The target is an HTH cro/C1-type domain-containing protein.

Target sequence: MAIKTERWDAAEFLNDEEDIRLYLEAAFEDGEPAIIRAALNDVARARGMTALAKETGLSREALYKALGENGNPTLDTLVKLTRALGVRLSIAA

Starting binder sequence: STLVLILEMDDDGNWILTVIDLDTGETIVDISGSRAAIKREMFKVMLAELSKGNDDVYYVVNRRKQ

Co-folded model of the target and the binder:
């Protein structure tokens, strides 16, 4: 068996809404803000920044800034973003 | 650590995830299940390594024929 490996790329595994949900669930379970932001950024780029900006009412620049390496999205931005991505934030208890 | 994730699937919808630490040679994860269960575990592993700052994560996809 010849094994060819590739560096991990989230886009290869974000093919439908279930994949997006599973990925975001894992990120929020981790809980680190940087990890959550990175996962949201991956999903946003896979979905399309322009389309997502239209759906949320945010500019593409605002999305890039909020989800970028040093971003700190507001609660309002997070709620708009998750709703546009077809998921809903809730508290597990 | 350098990790390799081996993702396997067959025509019956069975998925297998194997995660090997190449530095030690040990198998860290070896599970089978549905597409959703395996993808969930895969994402958890990937995000845990990202949280540690580990850039050396690789994957292989292998589709089995029966």
């Amino acid at each position: 068996m010849a094994i060819k490996t590739e560096r991990w790329d989230a886009a290869e595994f974000l093919n439908d809404e279930e994949d997006i949900r599973l990925y975001l669930e894992a990120a929020f379970e981790d809980g680190e803000p940087a990890i959550i932001r990175a996962a949201l950024n991956d999903v946003a780029r896979a979905r399309g920044m322009t389309a997502l900006a239209k759906e949320t009412g945010l500019s593409r620049e605002a999305l890039y800034k909020a989800l970028g390496e040093n971003g700190n999205p507001t609660l309002d931005t997070l709620v708009k973003l998750t709703r546009a991505l077809g998921v809903r934030l809730s508290i597990a208890a | 650590s350098t990790l390799v994730l081996i993702l396997e699937m067959d025509d019956d919808g069975n998925w297998i995830l194997t995660v090997i630490d190449l530095d030690t040679g040990e198998t860290i994860v070896d599970i089978s299940g549905s597409r959703a269960a395996i993808k969930r575990e895969m994402f958890k592993v990937m995000l845990a390594e990202l949280s540690k700052g580990n850039d050396d994560v690789y994957y292989v996809v292998n589709r089995r024929k029966q």

All structures and binding effects here are computed predictions, and experiments might show otherwise.

When introduced into the starting binder, serine in place of Val60 has little effect on predicted binding. Valine, on the binder's fourth strand, rests against target Ile3, whereas serine hydrogen-bonds to the backbone of target Lys4. The polar contact may offset the lost packing, and the starting design remains the current lead.

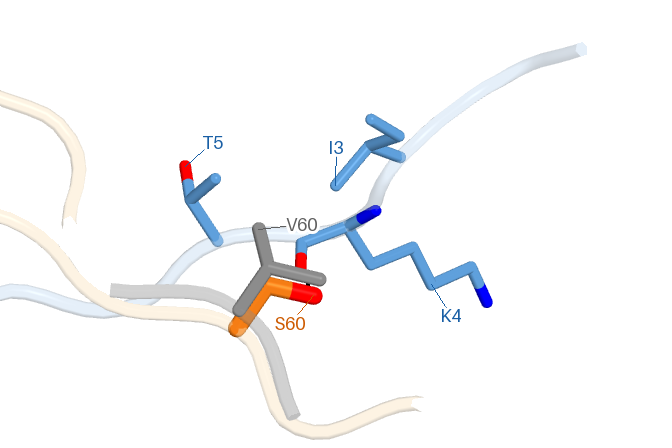
Serine (orange) in place of binder Val60 (gray), with target Ile3, Lys4 and Thr5 in blue. The close-ups each come from a single predicted structure, whose polar contacts are dashed; the text counts only contacts that most of the models share.

The variant with arginine in place of Ser51 is a stronger predicted hit than the current lead. Serine, on the binder's helix, touches only target Ile35. Arginine keeps that contact and forms salt bridges with target Asp30 and Glu32, suggesting that a long, positive side chain suits this acidic patch. This variant becomes the current lead.

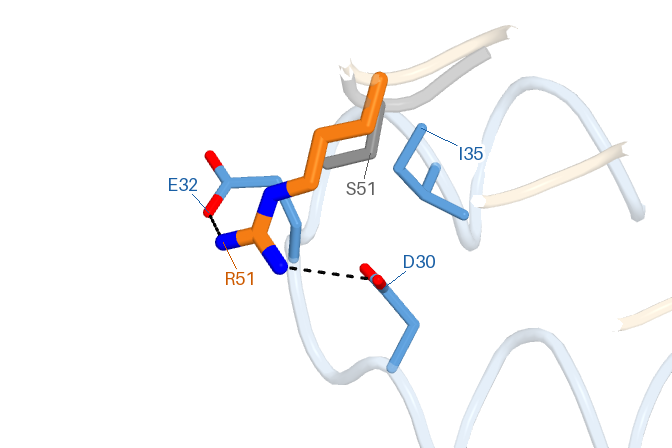
Arginine in place of binder Ser51, with target Asp30, Glu32 and Ile35.

With arginine in place of Leu50 and glycine in place of Asn62, predicted affinity holds steady. On the helix, arginine retains leucine's contact with target Ile35 and adds a hydrogen bond to target Tyr23 and a salt bridge to target Asp42. In the binder's tail, glycine loses a faint contact with target Met1. The added bonds bring no evident net gain in this pairing, and neither substitution is kept.

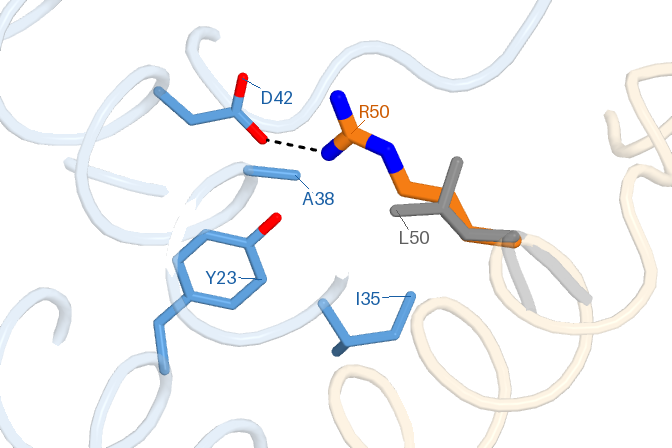
Arginine in place of binder Leu50, with target Tyr23, Ile35, Ala38 and Asp42.

Given valine in place of Phe43, the binder is predicted to bind far less readily. The phenylalanine ring extends from the helix into a hydrophobic cluster of target Phe13, Leu14, Leu22 and Tyr23. Valine is probably too small to fill this space, although the variant cannot be placed reliably on the target and its contacts are unknown. Phe43 stays.

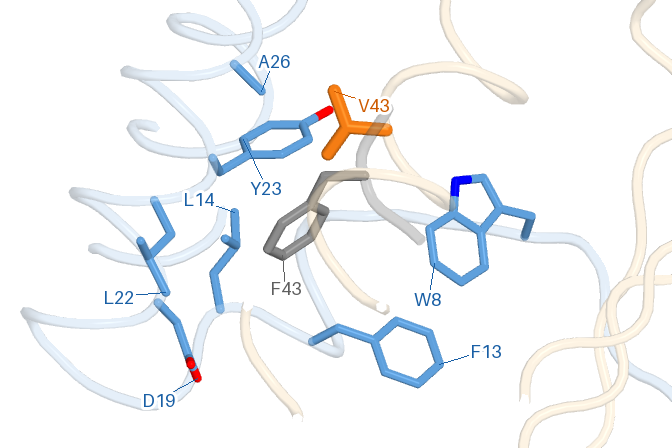
Valine in place of binder Phe43, with target residues including Phe13, Leu14, Leu22 and Tyr23.

Lysine in place of Arg51 makes little difference to modelled binding. Lysine preserves the salt bridge to target Asp30 and the contact with Ile35, and lies against Glu32 without bridging to it. Either positive side chain appears to serve here, and the current lead keeps arginine.

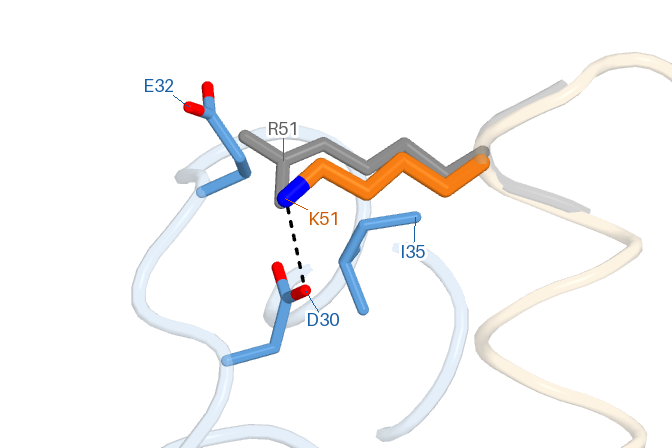
Lysine in place of binder Arg51, with target Asp30, Glu32 and Ile35.

When introduced into the binder's helix, isoleucine in place of Ala36 has no appreciable effect on predicted binding. Alanine only grazes target Glu18 and Leu22, while isoleucine settles against both. Extra packing here seems to count for little, and the substitution is dropped.

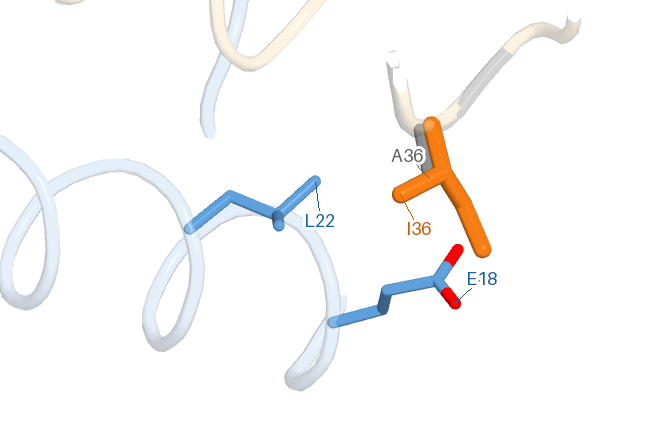
Isoleucine in place of binder Ala36, with target Glu18 and Leu22.

The variant with histidine in place of Ala36 and leucine in place of Tyr59 is a weaker predicted hit than the current lead. Histidine meets target Glu18 and Leu22 more fully than alanine does. On the fourth strand, leucine still touches target Trp8 and Phe13 but loses tyrosine's packing with Glu6 and Arg7 and its hydrogen bonding to Glu6, including the backbone pairing. Binder Tyr58 also loses contact with target Glu6. A loosened strand is a plausible cause, though neither substitution is tested alone, and both are discarded.

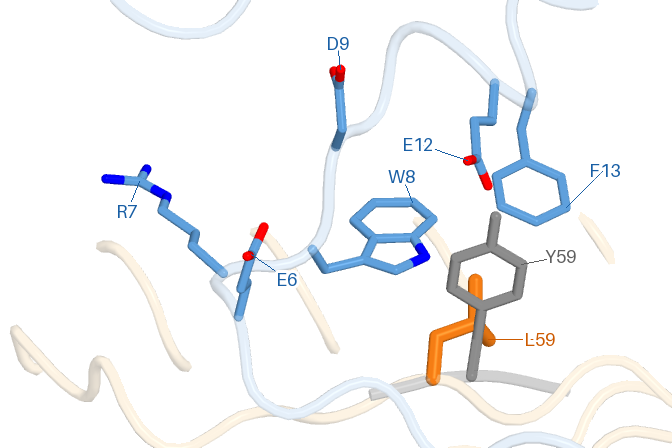
Leucine in place of binder Tyr59, with target residues including Glu6, Arg7, Trp8 and Phe13.

With arginine in place of Lys44, computed affinity stays level. Lysine, on the helix, brushes target Ala26 and Glu29, and arginine brushes only Ala26. Elsewhere, binder Val61 loses contact with target Phe13, apparently at little cost. Lys44 is retained.

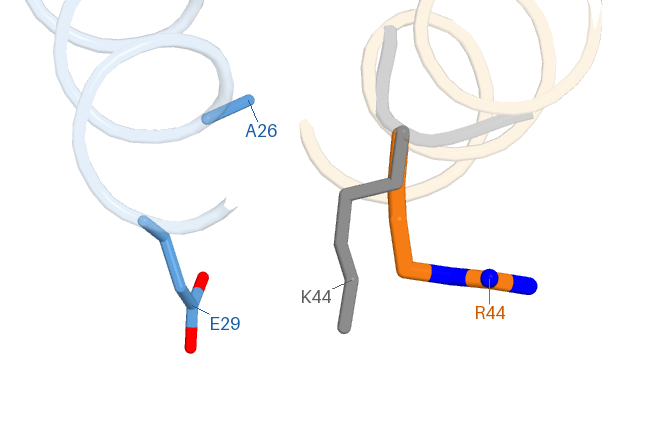
Arginine in place of binder Lys44, with target Ala26 and Glu29.

Carrying isoleucine in place of Asp55, the binder is expected to bind much as before. This loop position makes a backbone hydrogen bond to target Arg7 with either residue, which may explain why removing the charge matters little. The current lead is unchanged.

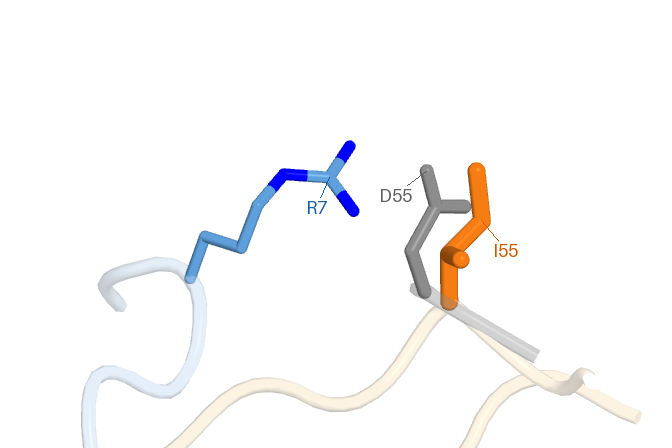
Isoleucine in place of binder Asp55, with target Arg7.

Valine in place of Ala36, together with tyrosine in place of Asp55, leaves predicted binding about the same. Valine rests on target Leu22, which alanine scarcely reaches, and tyrosine maintains the backbone hydrogen bond to target Arg7. Both positions appear tolerant, and neither substitution is carried forward.

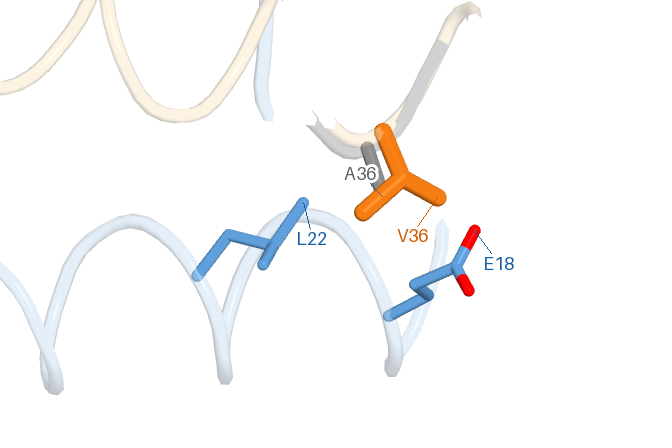
Valine in place of binder Ala36, with target Glu18 and Leu22.

When introduced into the current lead, valine in place of Arg51 impairs predicted binding. Valine still touches target Ile35 but cannot form the salt bridges with Asp30 and Glu32, and binder Tyr58 loses its hydrogen bond to target Arg7. Hydrophobic contact alone seems a poor replacement for the charge, so arginine stays.

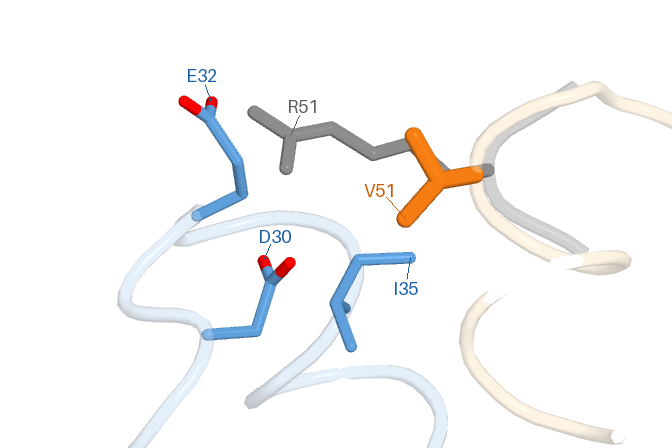
Valine in place of binder Arg51, with target Asp30, Glu32 and Ile35.

The variant with leucine in place of Arg35 is a weaker computed hit than the current lead. Near the start of the helix, arginine forms salt bridges with target Asp16, Glu18 and Asp19. Leucine makes no lasting target contact, and binder Leu7 also parts from target Phe13. This acidic cluster probably calls for a positive partner, and Arg35 is kept.

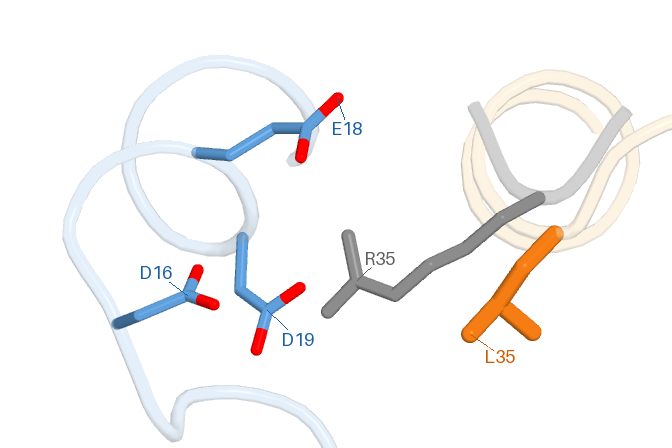
Leucine in place of binder Arg35, with target Asp16, Glu18 and Asp19.

With asparagine in place of Lys39 and histidine in place of Val57, predicted affinity falls. On the helix, lysine's salt bridge to target Asp19 gives way to a hydrogen bond. On the fourth strand, histidine loses valine's backbone pairing and packing with target Trp8 and only skims Arg7. Binder Phe43 gains contact with target Asp19, but binder Arg35 loses its bridge to target Glu18, and binder Tyr58 releases target Arg7. Either substitution could be responsible, and neither is kept.

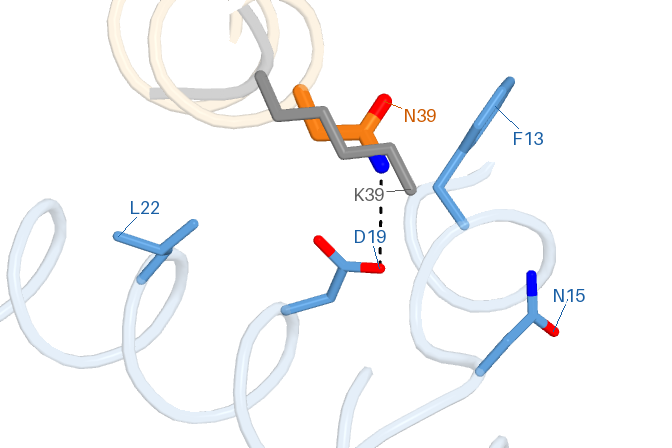
Asparagine in place of binder Lys39, with target Phe13, Asn15, Asp19 and Leu22.

Given serine in place of Asn62, the binder is predicted to bind about as readily as before. Asparagine has only a marginal contact with target Met1, and serine has no persistent partner. This tail position seems to contribute little, and the current lead stands.

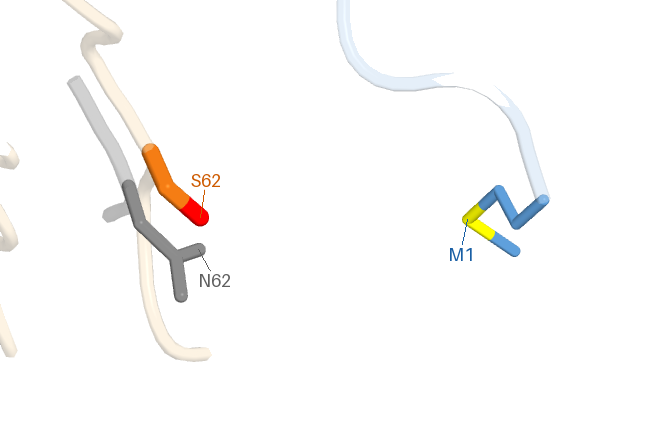
Serine in place of binder Asn62, with target Met1.

Phenylalanine in place of Arg51 makes modelled binding worse. The ring lies against target Glu32 and Ile35, but the salt bridges are gone. Binder Phe43 also loses contact with target Leu14, and binder Tyr58 its hydrogen bond to target Arg7. Taken with serine, valine and lysine at this position, the result suggests that charge matters more than bulk. Arg51 remains.

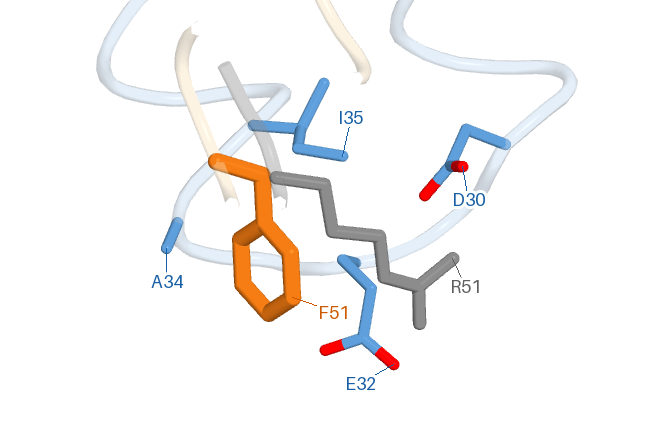
Phenylalanine in place of binder Arg51, with target Asp30, Glu32, Ala34 and Ile35.

When introduced into the current lead, arginine in place of Ala36 has little effect on predicted binding. Alanine's glancing contacts become a salt bridge with target Glu18 and packing against Leu22, while binder Val61 separates from target Phe13. As with isoleucine, closer contact brings no clear benefit, and alanine is retained.

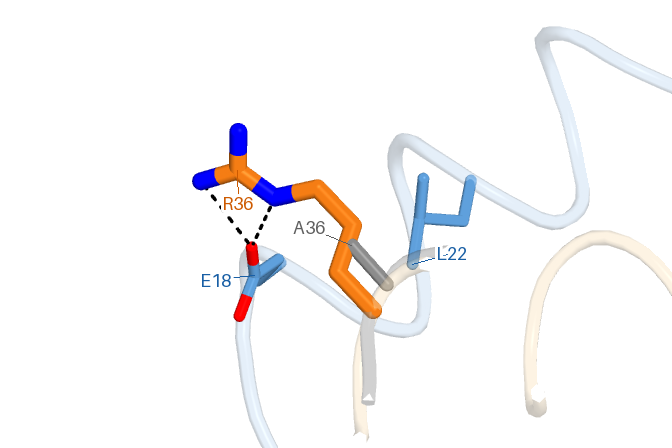
Arginine in place of binder Ala36, with target Glu18 and Leu22.

With alanine in place of Met46, predicted affinity rises sharply. Both residues sit on the helix against target Trp8, so the contacts do not explain the gain. One possibility is that the smaller side chain leaves more room for the bulky indole ring. This variant becomes the current lead.

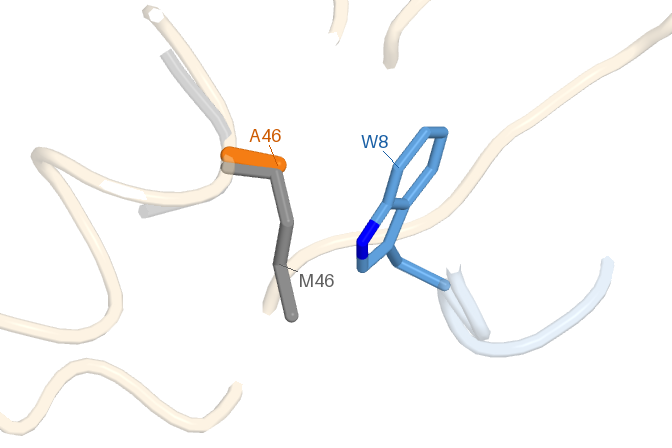
Alanine in place of binder Met46, with target Trp8.

Carrying valine in place of Ile38 and asparagine in place of Lys65, the binder is predicted to bind more readily. Helix position 38 has no stable target contact with either residue, while tail position 65 goes from none to a light touch on target Phe13. Binder Val61 trades its contact with target Phe13 for backbone pairing with Lys4 and packing against Lys4 and Thr5. Binder Phe43 and Val60 lose contact with target Trp8 and Thr5, respectively. The extended backbone pairing may underlie the gain, which cannot be assigned to either substitution alone. Both are kept.

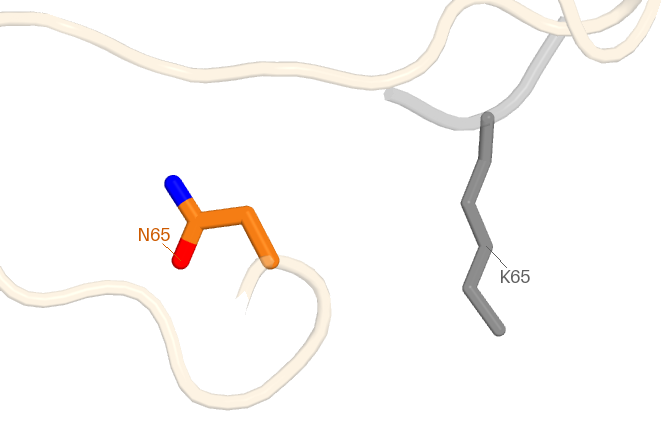
Asparagine in place of binder Lys65, with the previous binder superimposed on the new pose and no target residue near enough to show.

The best design overall combines Val38, Ala46, Arg51 and Asn65, and is predicted to bind far better than the starting binder.

Final binder sequence: STLVLILEMDDDGNWILTVIDLDTGETIVDISGSRAAVKREMFKVALAELRKGNDDVYYVVNRRNQ

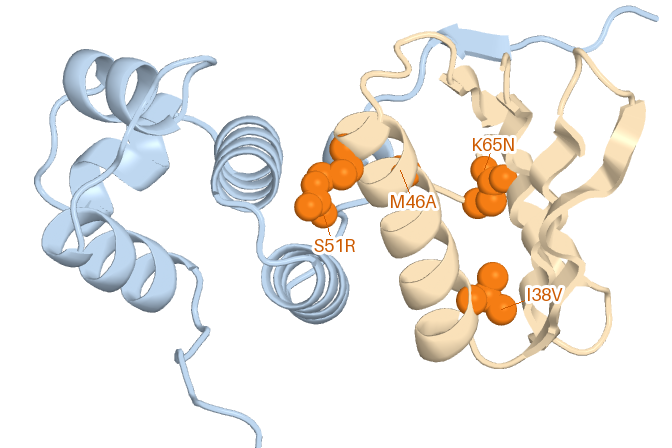
The final complex, with the target in pale blue, the binder in pale orange and side chains that differ from the start as orange spheres.

For this target, the predictions favor a helix with a hydrophobic center and positive ends. The large aromatic ring of binder Phe43 fits among target Phe13, Leu14, Leu22 and Tyr23, while binder Leu47 and Leu50 cover target Ile35. At binder position 46, facing target Trp8, alanine is much preferred to methionine. Binder Arg35 and Lys39 meet the acidic cluster around target Asp19, and arginine or lysine at position 51 complements target Asp30 and Glu32.

The predictions also favor backbone pairing of binder Val57, Tyr59 and Val61 with target Trp8, Glu6 and Lys4, respectively, supported by the aromatic rings of binder Tyr58 and Tyr59. Binder positions 36, 44, 55, 60 and 62 tolerate the single substitutions tried but gain little from them. The changes to avoid are shrinking Phe43, removing the positive charge at position 35 or 51, and disturbing the strand pairing.